# Side-chain changes in a nanobody against a TFIIB-type zinc ribbon protein

The target was a TFIIB-type zinc ribbon-containing protein from Methanomicrobia.

Target sequence: MEEDFSIEPDEKMIKVCPVCGNSDLYYEAGGYMGMVYHCKNCGYIGSLVVEANEEMIKKIKEDYRSEKDKKNE

Starting nanobody, numbered sequentially along the chain: EVQLVESGGGLVQPGGSLRLSCAASGGTFSTGVYGWFRQAPGKEREFVAAIRVSLDMTAYADSVKGRFTISADNSKNTAYLQMNSLKPEDTAVYYCAKIKANNPNDWGQGTLVTVSS

Predicted complex (target, then binder):
Amino acid sequence: MEEDFSIEPDEKMIKVCPVCGNSDLYYEAGGYMGMVYHCKNCGYIGSLVVEANEEMIKKIKEDYRSEKDKKNE
Amino acid sequence: EVQLVESGGGLVQPGGSLRLSCAASGGTFSTGVYGWFRQAPGKEREFVAAIRVSLDMTAYADSVKGRFTISADNSKNTAYLQMNSLKPEDTAVYYCAKIKANNPNDWGQGTLVTVSS
């Protein structure tokens, strides 16, 4: 009797680089700067990470590409 | 080549509040990651807070969580650091930076905050 058709938002949030949107991050602890993330794709180093769904990741990647196009090569 | 101008520093008593501003020009503000850093005399520059403007995502150093708030106003191309419950150990020159991948950050000139009786 408990056949519910559930329509739930399917928002999977993953940690991505705030600059380029890539998820290839590693975490470094114990430095004098504290705990920081390193992005293997773009070289970002910092404490900020974005927990993002697919739509947010797309936005971050579009922003990154737009900035690179201003100073190409 | 974003130009950053900090303002809002000054002398304040312990327990007081200040709001720092970082006005950005020469780039696209809304796509940026901006941070506040500070350097006390004789110490290394340390991270305070950061924000990714377009998604309003923030991070804070443990020493300032619950007391400081970073924010951004895209219509004014300005990032803010609201500093509450200030302590003498918060005394430092505060720098705004635009955080960039594989490039040196763009830095402001700094604004002095002194917390003292």

All structures and binding effects described here were predicted by computation, not measured.

## CDR2 and CDR3 contacts

Against the target, the mutant combining L55A in CDR2 and K98A in CDR3 was predicted to perform worse than the starting design, the initial running best. Binder L55 had packed against M56 and I60 of the target helix, and K98 had formed a salt bridge with target E67. Alanine offers neither that reach nor a charge, but no reliable complex emerged to show which loss mattered.

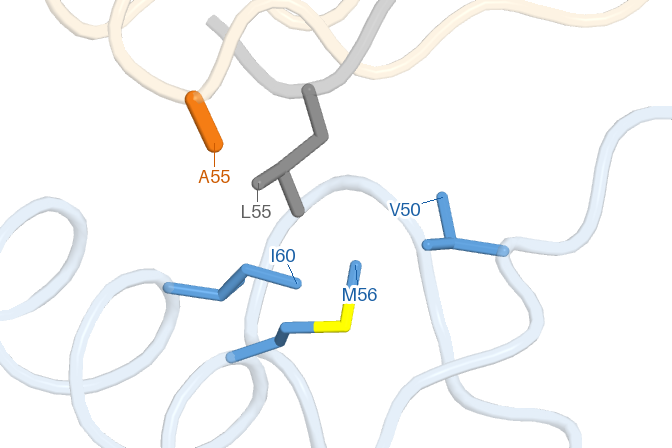
L55A near target V50, M56 and I60, with the old side chain gray, the new one orange and target residues blue. Each close-up shows one of several predicted models, with close polar atoms joined by dashes; a bond that most other predictions lack is treated as absent in the text.

Versus the running best, the mutant with A59G in CDR2 and A101L in CDR3 was predicted to be a much weaker binder. These alanines had rested on target loop residues L48 and C42, respectively. Removing one methyl group may have cost packing, and enlarging the other may have caused crowding, but the binding geometry was too uncertain to tell.

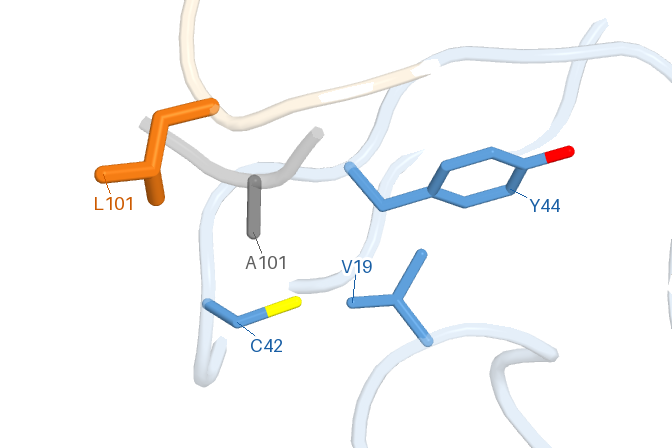
A101L, overlaid on the earlier design's pose, near target V19, C42 and Y44.

When M57S was put into CDR2, predicted affinity rose sharply, and this mutant became the running best. Serine kept methionine's contact with V50 on a target strand. Binder R52 shifted its packing from target I60 to V50, binder F37 reached target Y32, and binder T28 gained a hydrogen bond to target E67, although the K98 salt bridge and the L55 contact with target M56 were lost. The smaller side chain may have let the whole binder settle more comfortably.

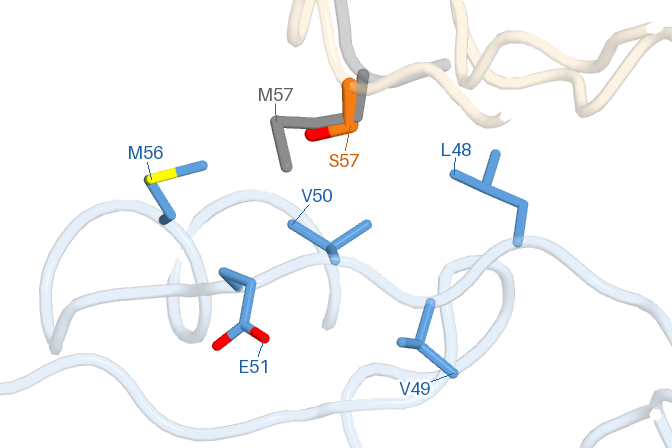
M57S beside target L48, V49, V50, E51 and M56.

The K100T mutant, changed in CDR3, was predicted to bind less tightly than the running best. Neither lysine nor threonine touched the target consistently, yet binder framework residues F37 and F47 lost their packing on target Y32 and M33. The effect was presumably indirect, perhaps acting through the shape of CDR3.

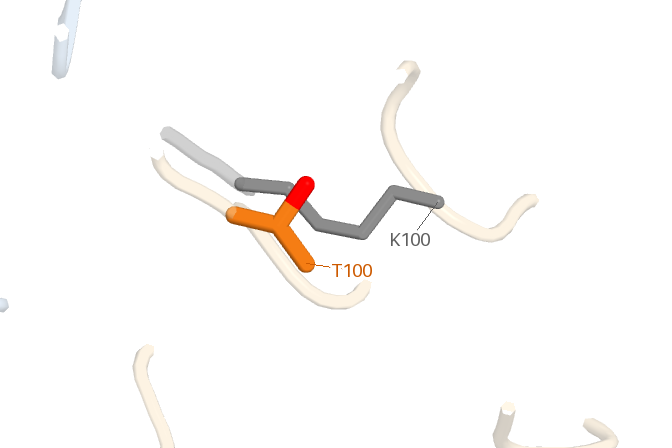
K100T, with no target residue near enough to be drawn.

Against the target, the CDR2 mutant A50G performed worse than the running best in the prediction. Alanine had packed on target L48, which glycine only grazed. Binder R52 and L55 regained target I60 and M56, but the contacts of binder T28, F37 and F47 with target E67, Y32 and M33 disappeared. The methyl group seemed to provide a small but useful hydrophobic support.

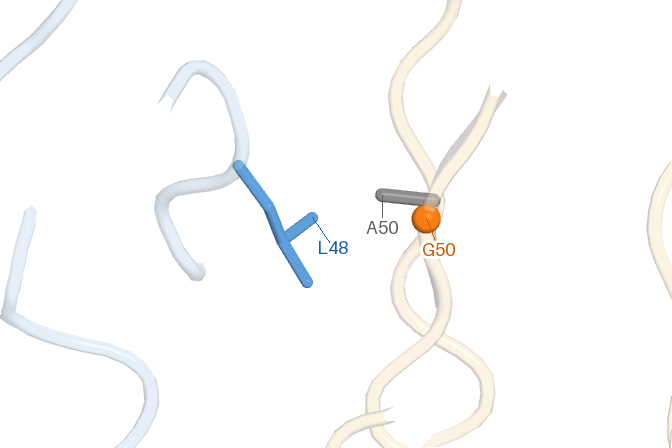
A50G next to target L48.

Versus the running best, the CDR2 mutant L55I was probably the weaker binder, as modelled. Leucine had touched target V50, K59 and I60, whereas isoleucine missed K59. Binder S54 gained a hydrogen bond to target D63, but binder T28, R52 and N102 each lost an interaction. Both side chains are hydrophobic, so branching nearer the backbone may have fitted the helix less well.

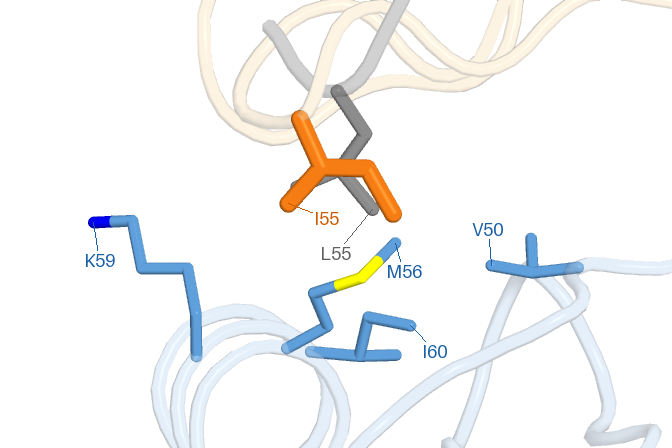
L55I among target V50, M56, K59 and I60.

## CDR3 and its surroundings

When A101G and N102R were put into CDR3 together, predicted affinity fell. Glycine only brushed target C42 and Y44, on which alanine had packed. Asparagine had hydrogen-bonded to the backbone of target C42 and G43; arginine bonded to that of N41 and C42 and also packed on C42. The lost alanine packing was a plausible cause, although the two changes were not separated.

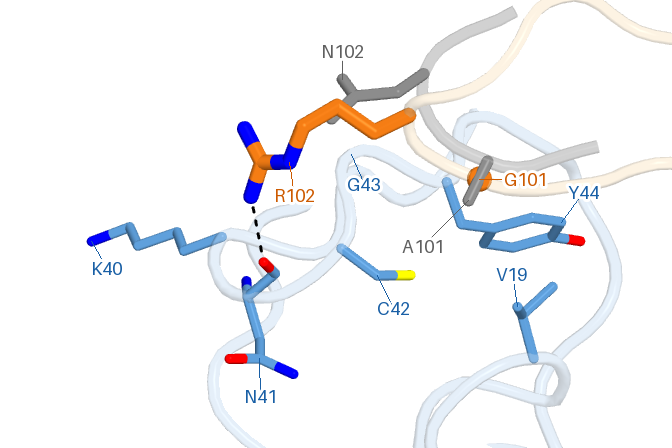
A101G and N102R near target V19, K40, N41, C42, G43 and Y44.

The K100Y mutant was expected to bind less tightly than the running best. Tyrosine packed on target K71, where lysine had had no stable partner, but binder F47 lost target M33 and binder N102 lost its backbone bond to target G43. As with threonine, replacing this lysine appeared to disturb contacts elsewhere.

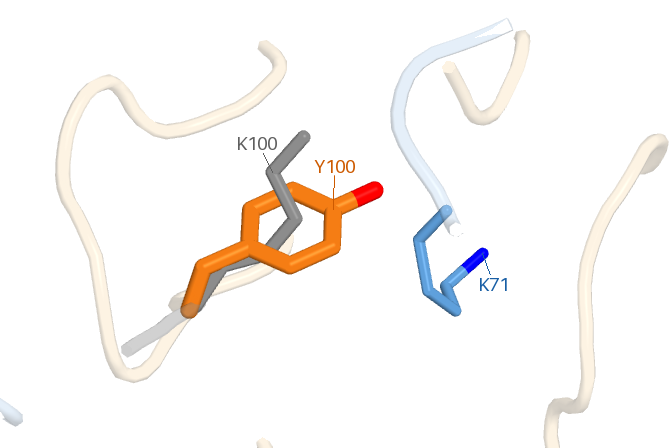
K100Y beside target K71.

Against the target, the N102F mutant was predicted to perform worse than the running best. Phenylalanine packed on target C42 and made a backbone-to-backbone bond with it, replacing asparagine's bonds to C42 and G43. Neighboring binder A101 lost its packing on target Y44, suggesting that the rigid ring had nudged CDR3 away from that strand residue.

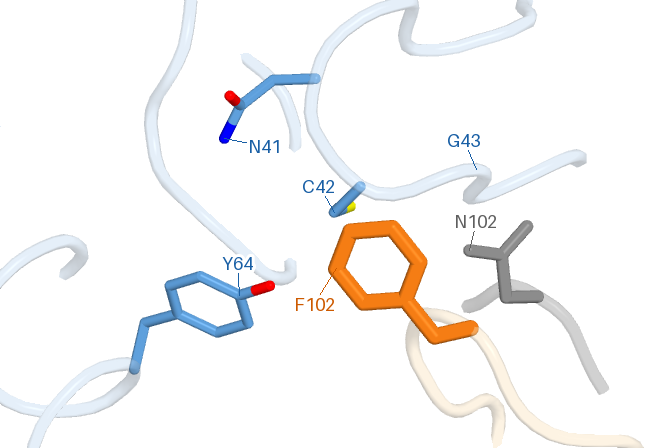
N102F near target N41, C42, G43 and Y64.

## CDR2 at the target helix

Versus the running best, the mutant carrying R52F and S54N in CDR2 was computed to be a far weaker binder. Binder R52 had formed a salt bridge with target D63, hydrogen-bonded to the backbone of P18 and packed on P18 and V50, while S54 had only skimmed target K59. Phenylalanine can supply neither polar interaction, a likely explanation, but no dependable complex was obtained and S54N may have contributed.

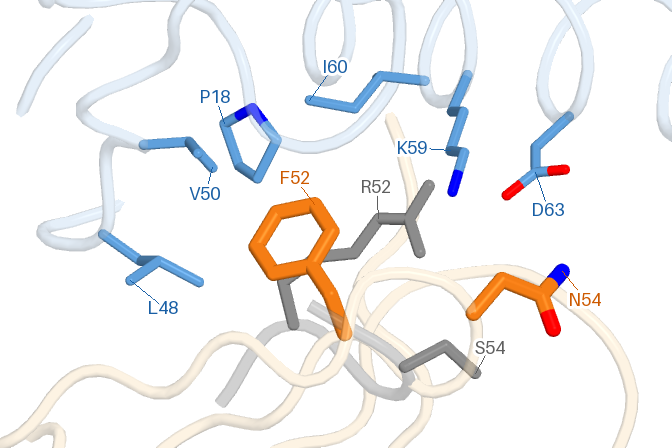
R52F and S54N near target P18, L48, V50, K59, I60 and D63.

When R52K was put into the binder, predicted affinity rose, and the change was carried forward with M57S. Lysine kept the salt bridge to target D63 and both interactions with P18, while packing on I60 instead of V50. Binder S54 now packed on target K59 and hydrogen-bonded to D63, and binder L55 traded target V50 for M56. Contacts of binder T28 and A101 with target E67 and Y44 were lost. The slimmer cation seemingly seated CDR2 better against the helix.

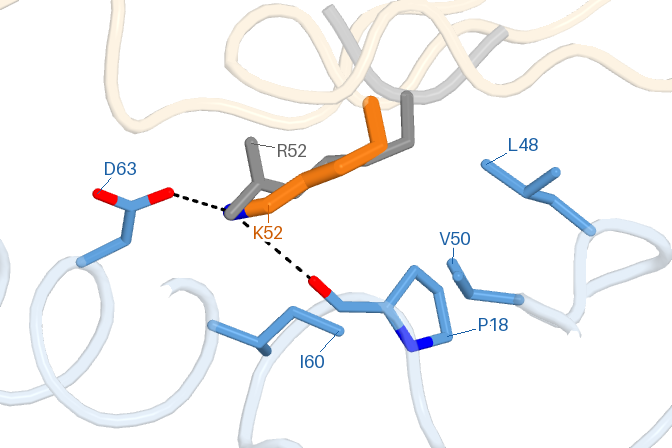
R52K among target P18, L48, V50, I60 and D63.

The mutant with S54R and L55W was predicted to bind much less tightly than the new running best. Serine had touched target K59 and hydrogen-bonded to D63, and leucine had covered target M56, K59 and I60. The mutant could not be placed with confidence. Two large side chains may have overfilled this surface, and arginine may also have been repelled by target K59.

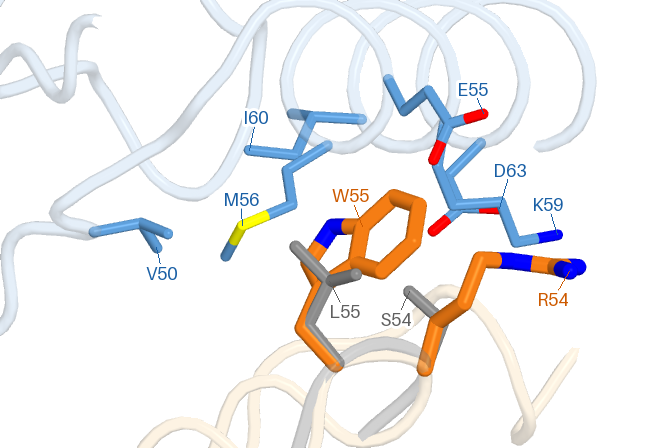
S54R and L55W, overlaid on the earlier design's pose, near target V50, E55, M56, K59, I60 and D63.

## Contacts across the three CDRs

Against the target, the CDR3 mutant N102L was predicted to perform on par with the running best, and it was not retained. Leucine packed on target C42 in place of asparagine's hydrogen bonds to that residue's backbone. Binder T28 gained packing on target K70, while binder K100 approached the like-charged target K71. The hydrogen bonds thus appeared replaceable, so their loss alone was unlikely to explain the N102F result.

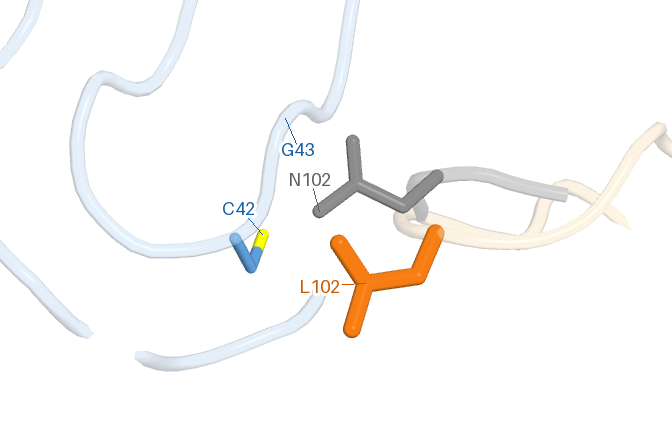
N102L beside target C42 and G43.

Versus the running best, the mutant with T31H in CDR1 and A50W in CDR2 was a far weaker binder in the prediction. Histidine kept threonine's contact with target D63 but lost its packing and hydrogen bond with E67. Tryptophan reached target Y44 as well as L48, and binder T28 bonded to target K70, but binder S57 and A59 left target V50 and L48. Either the missing E67 bond or a wedging effect of tryptophan could have been responsible.

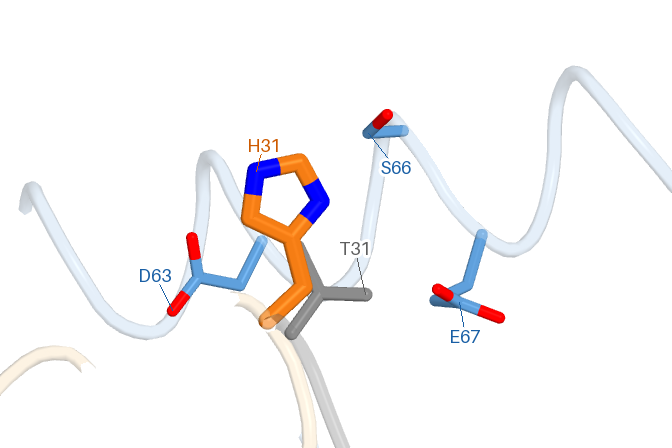
T31H near target D63, S66 and E67.

When V33F was put into CDR1, predicted affinity fell steeply. Valine had packed on target P18, and phenylalanine extended to V19 and L48 as well. Binder T28 and K52 also gained contacts, but binder F47, A50 and S57 lost their packing on target S47, L48 and V50. The ring probably propped the surfaces apart, gaining local contact at its neighbors' expense.

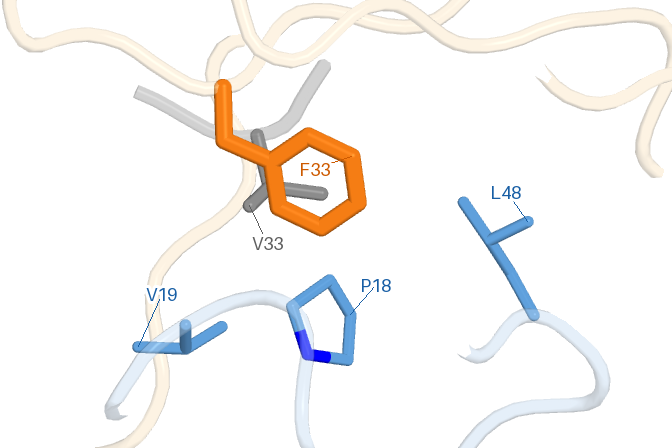
V33F against target P18, V19 and L48.

The CDR2 mutant with S54Y and S57Y was expected to bind far less tightly than the running best. Binder S54 had engaged target K59 and D63, and S57 had lain against target V50. No trustworthy arrangement was found for the tyrosines. Crowding would agree with the earlier benefit of shrinking position 57, although neither change was tested alone.

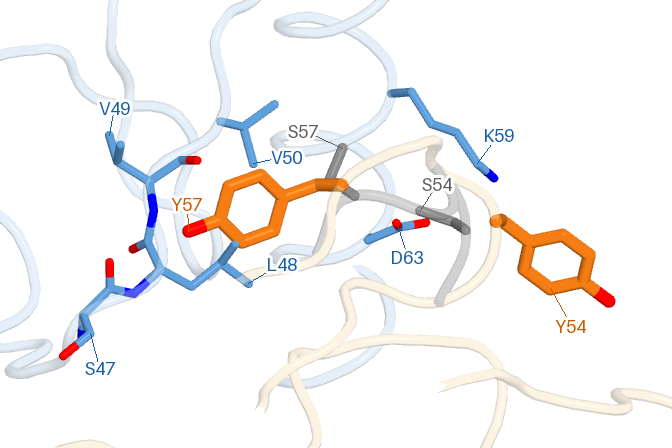
S54Y and S57Y, overlaid on the earlier design's pose, near target S47, L48, V49, V50, K59 and D63.

Against the target, the mutant with T28Y in CDR1 and P104R in CDR3 was predicted to perform better than the running best, and both changes were kept. Tyrosine packed on S66 of the target helix, whereas threonine had only grazed E67. Neither proline nor arginine at 104 made a lasting target contact, and binder N102 lost one hydrogen bond to target C42. The new aromatic packing may have helped, but so might greater loop freedom or added positive charge near an acidic target.

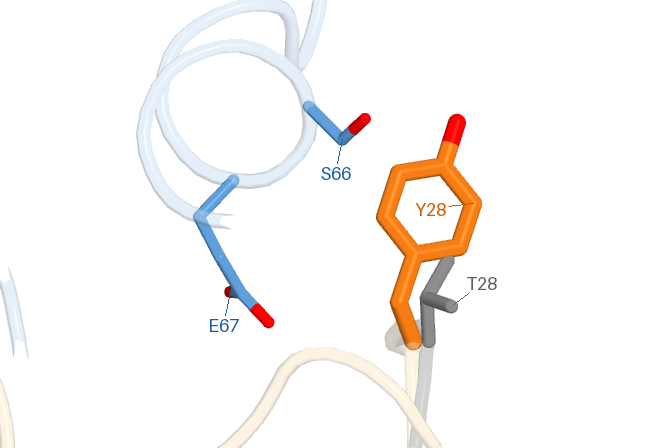
T28Y beside target S66 and E67.

## The interface as a whole

The best design carried T28Y, R52K, M57S and P104R. It was predicted to bind far better than the starting nanobody, and its interface was modelled with confidence.

Final sequence: EVQLVESGGGLVQPGGSLRLSCAASGGYFSTGVYGWFRQAPGKEREFVAAIKVSLDSTAYADSVKGRFTISADNSKNTAYLQMNSLKPEDTAVYYCAKIKANNRNDWGQGTLVTVSS

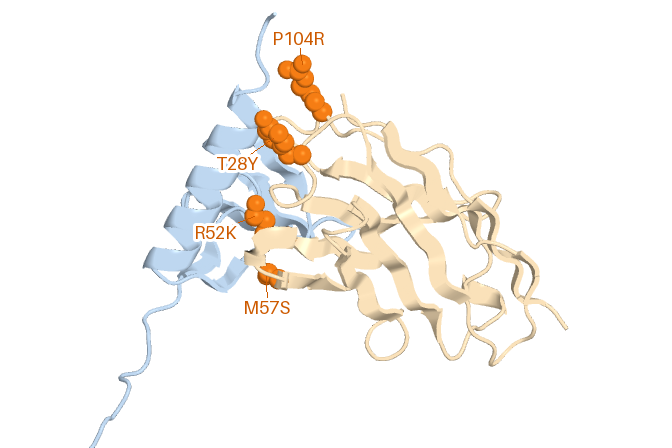
The final complex, with the target pale blue, the binder pale orange and side chains differing from the start as orange spheres.

Along the target helix, the predictions favored a positive charge at binder position 52, lysine over arginine, paired with target D63. Binder S54 also bonded to D63, leucine at 55 covered target M56, K59 and I60, and binder T31 and K98 engaged target E67. Tyrosine at 28 reached target S66, though its benefit was not separated from that of R104.

Against the target's loops and strands, the predictions favored compact side chains: binder V33 on target P18 and V19, A50 and A59 on L48, S57 on V50 and A101 on C42. Binder F47 and I99 added packing on target S47 and Y44. Position 102 accepted asparagine or leucine, and lysine was preferred at 100 despite lacking a steady partner.

The predictions disfavored phenylalanine at binder positions 33 and 102, glycine at 50 and isoleucine at 55. Large side chains at 50, 54, 55, 57 and 101 also fared poorly, though only in paired changes. Extra contact at one position was generally unhelpful when it cost the surrounding residues their packing.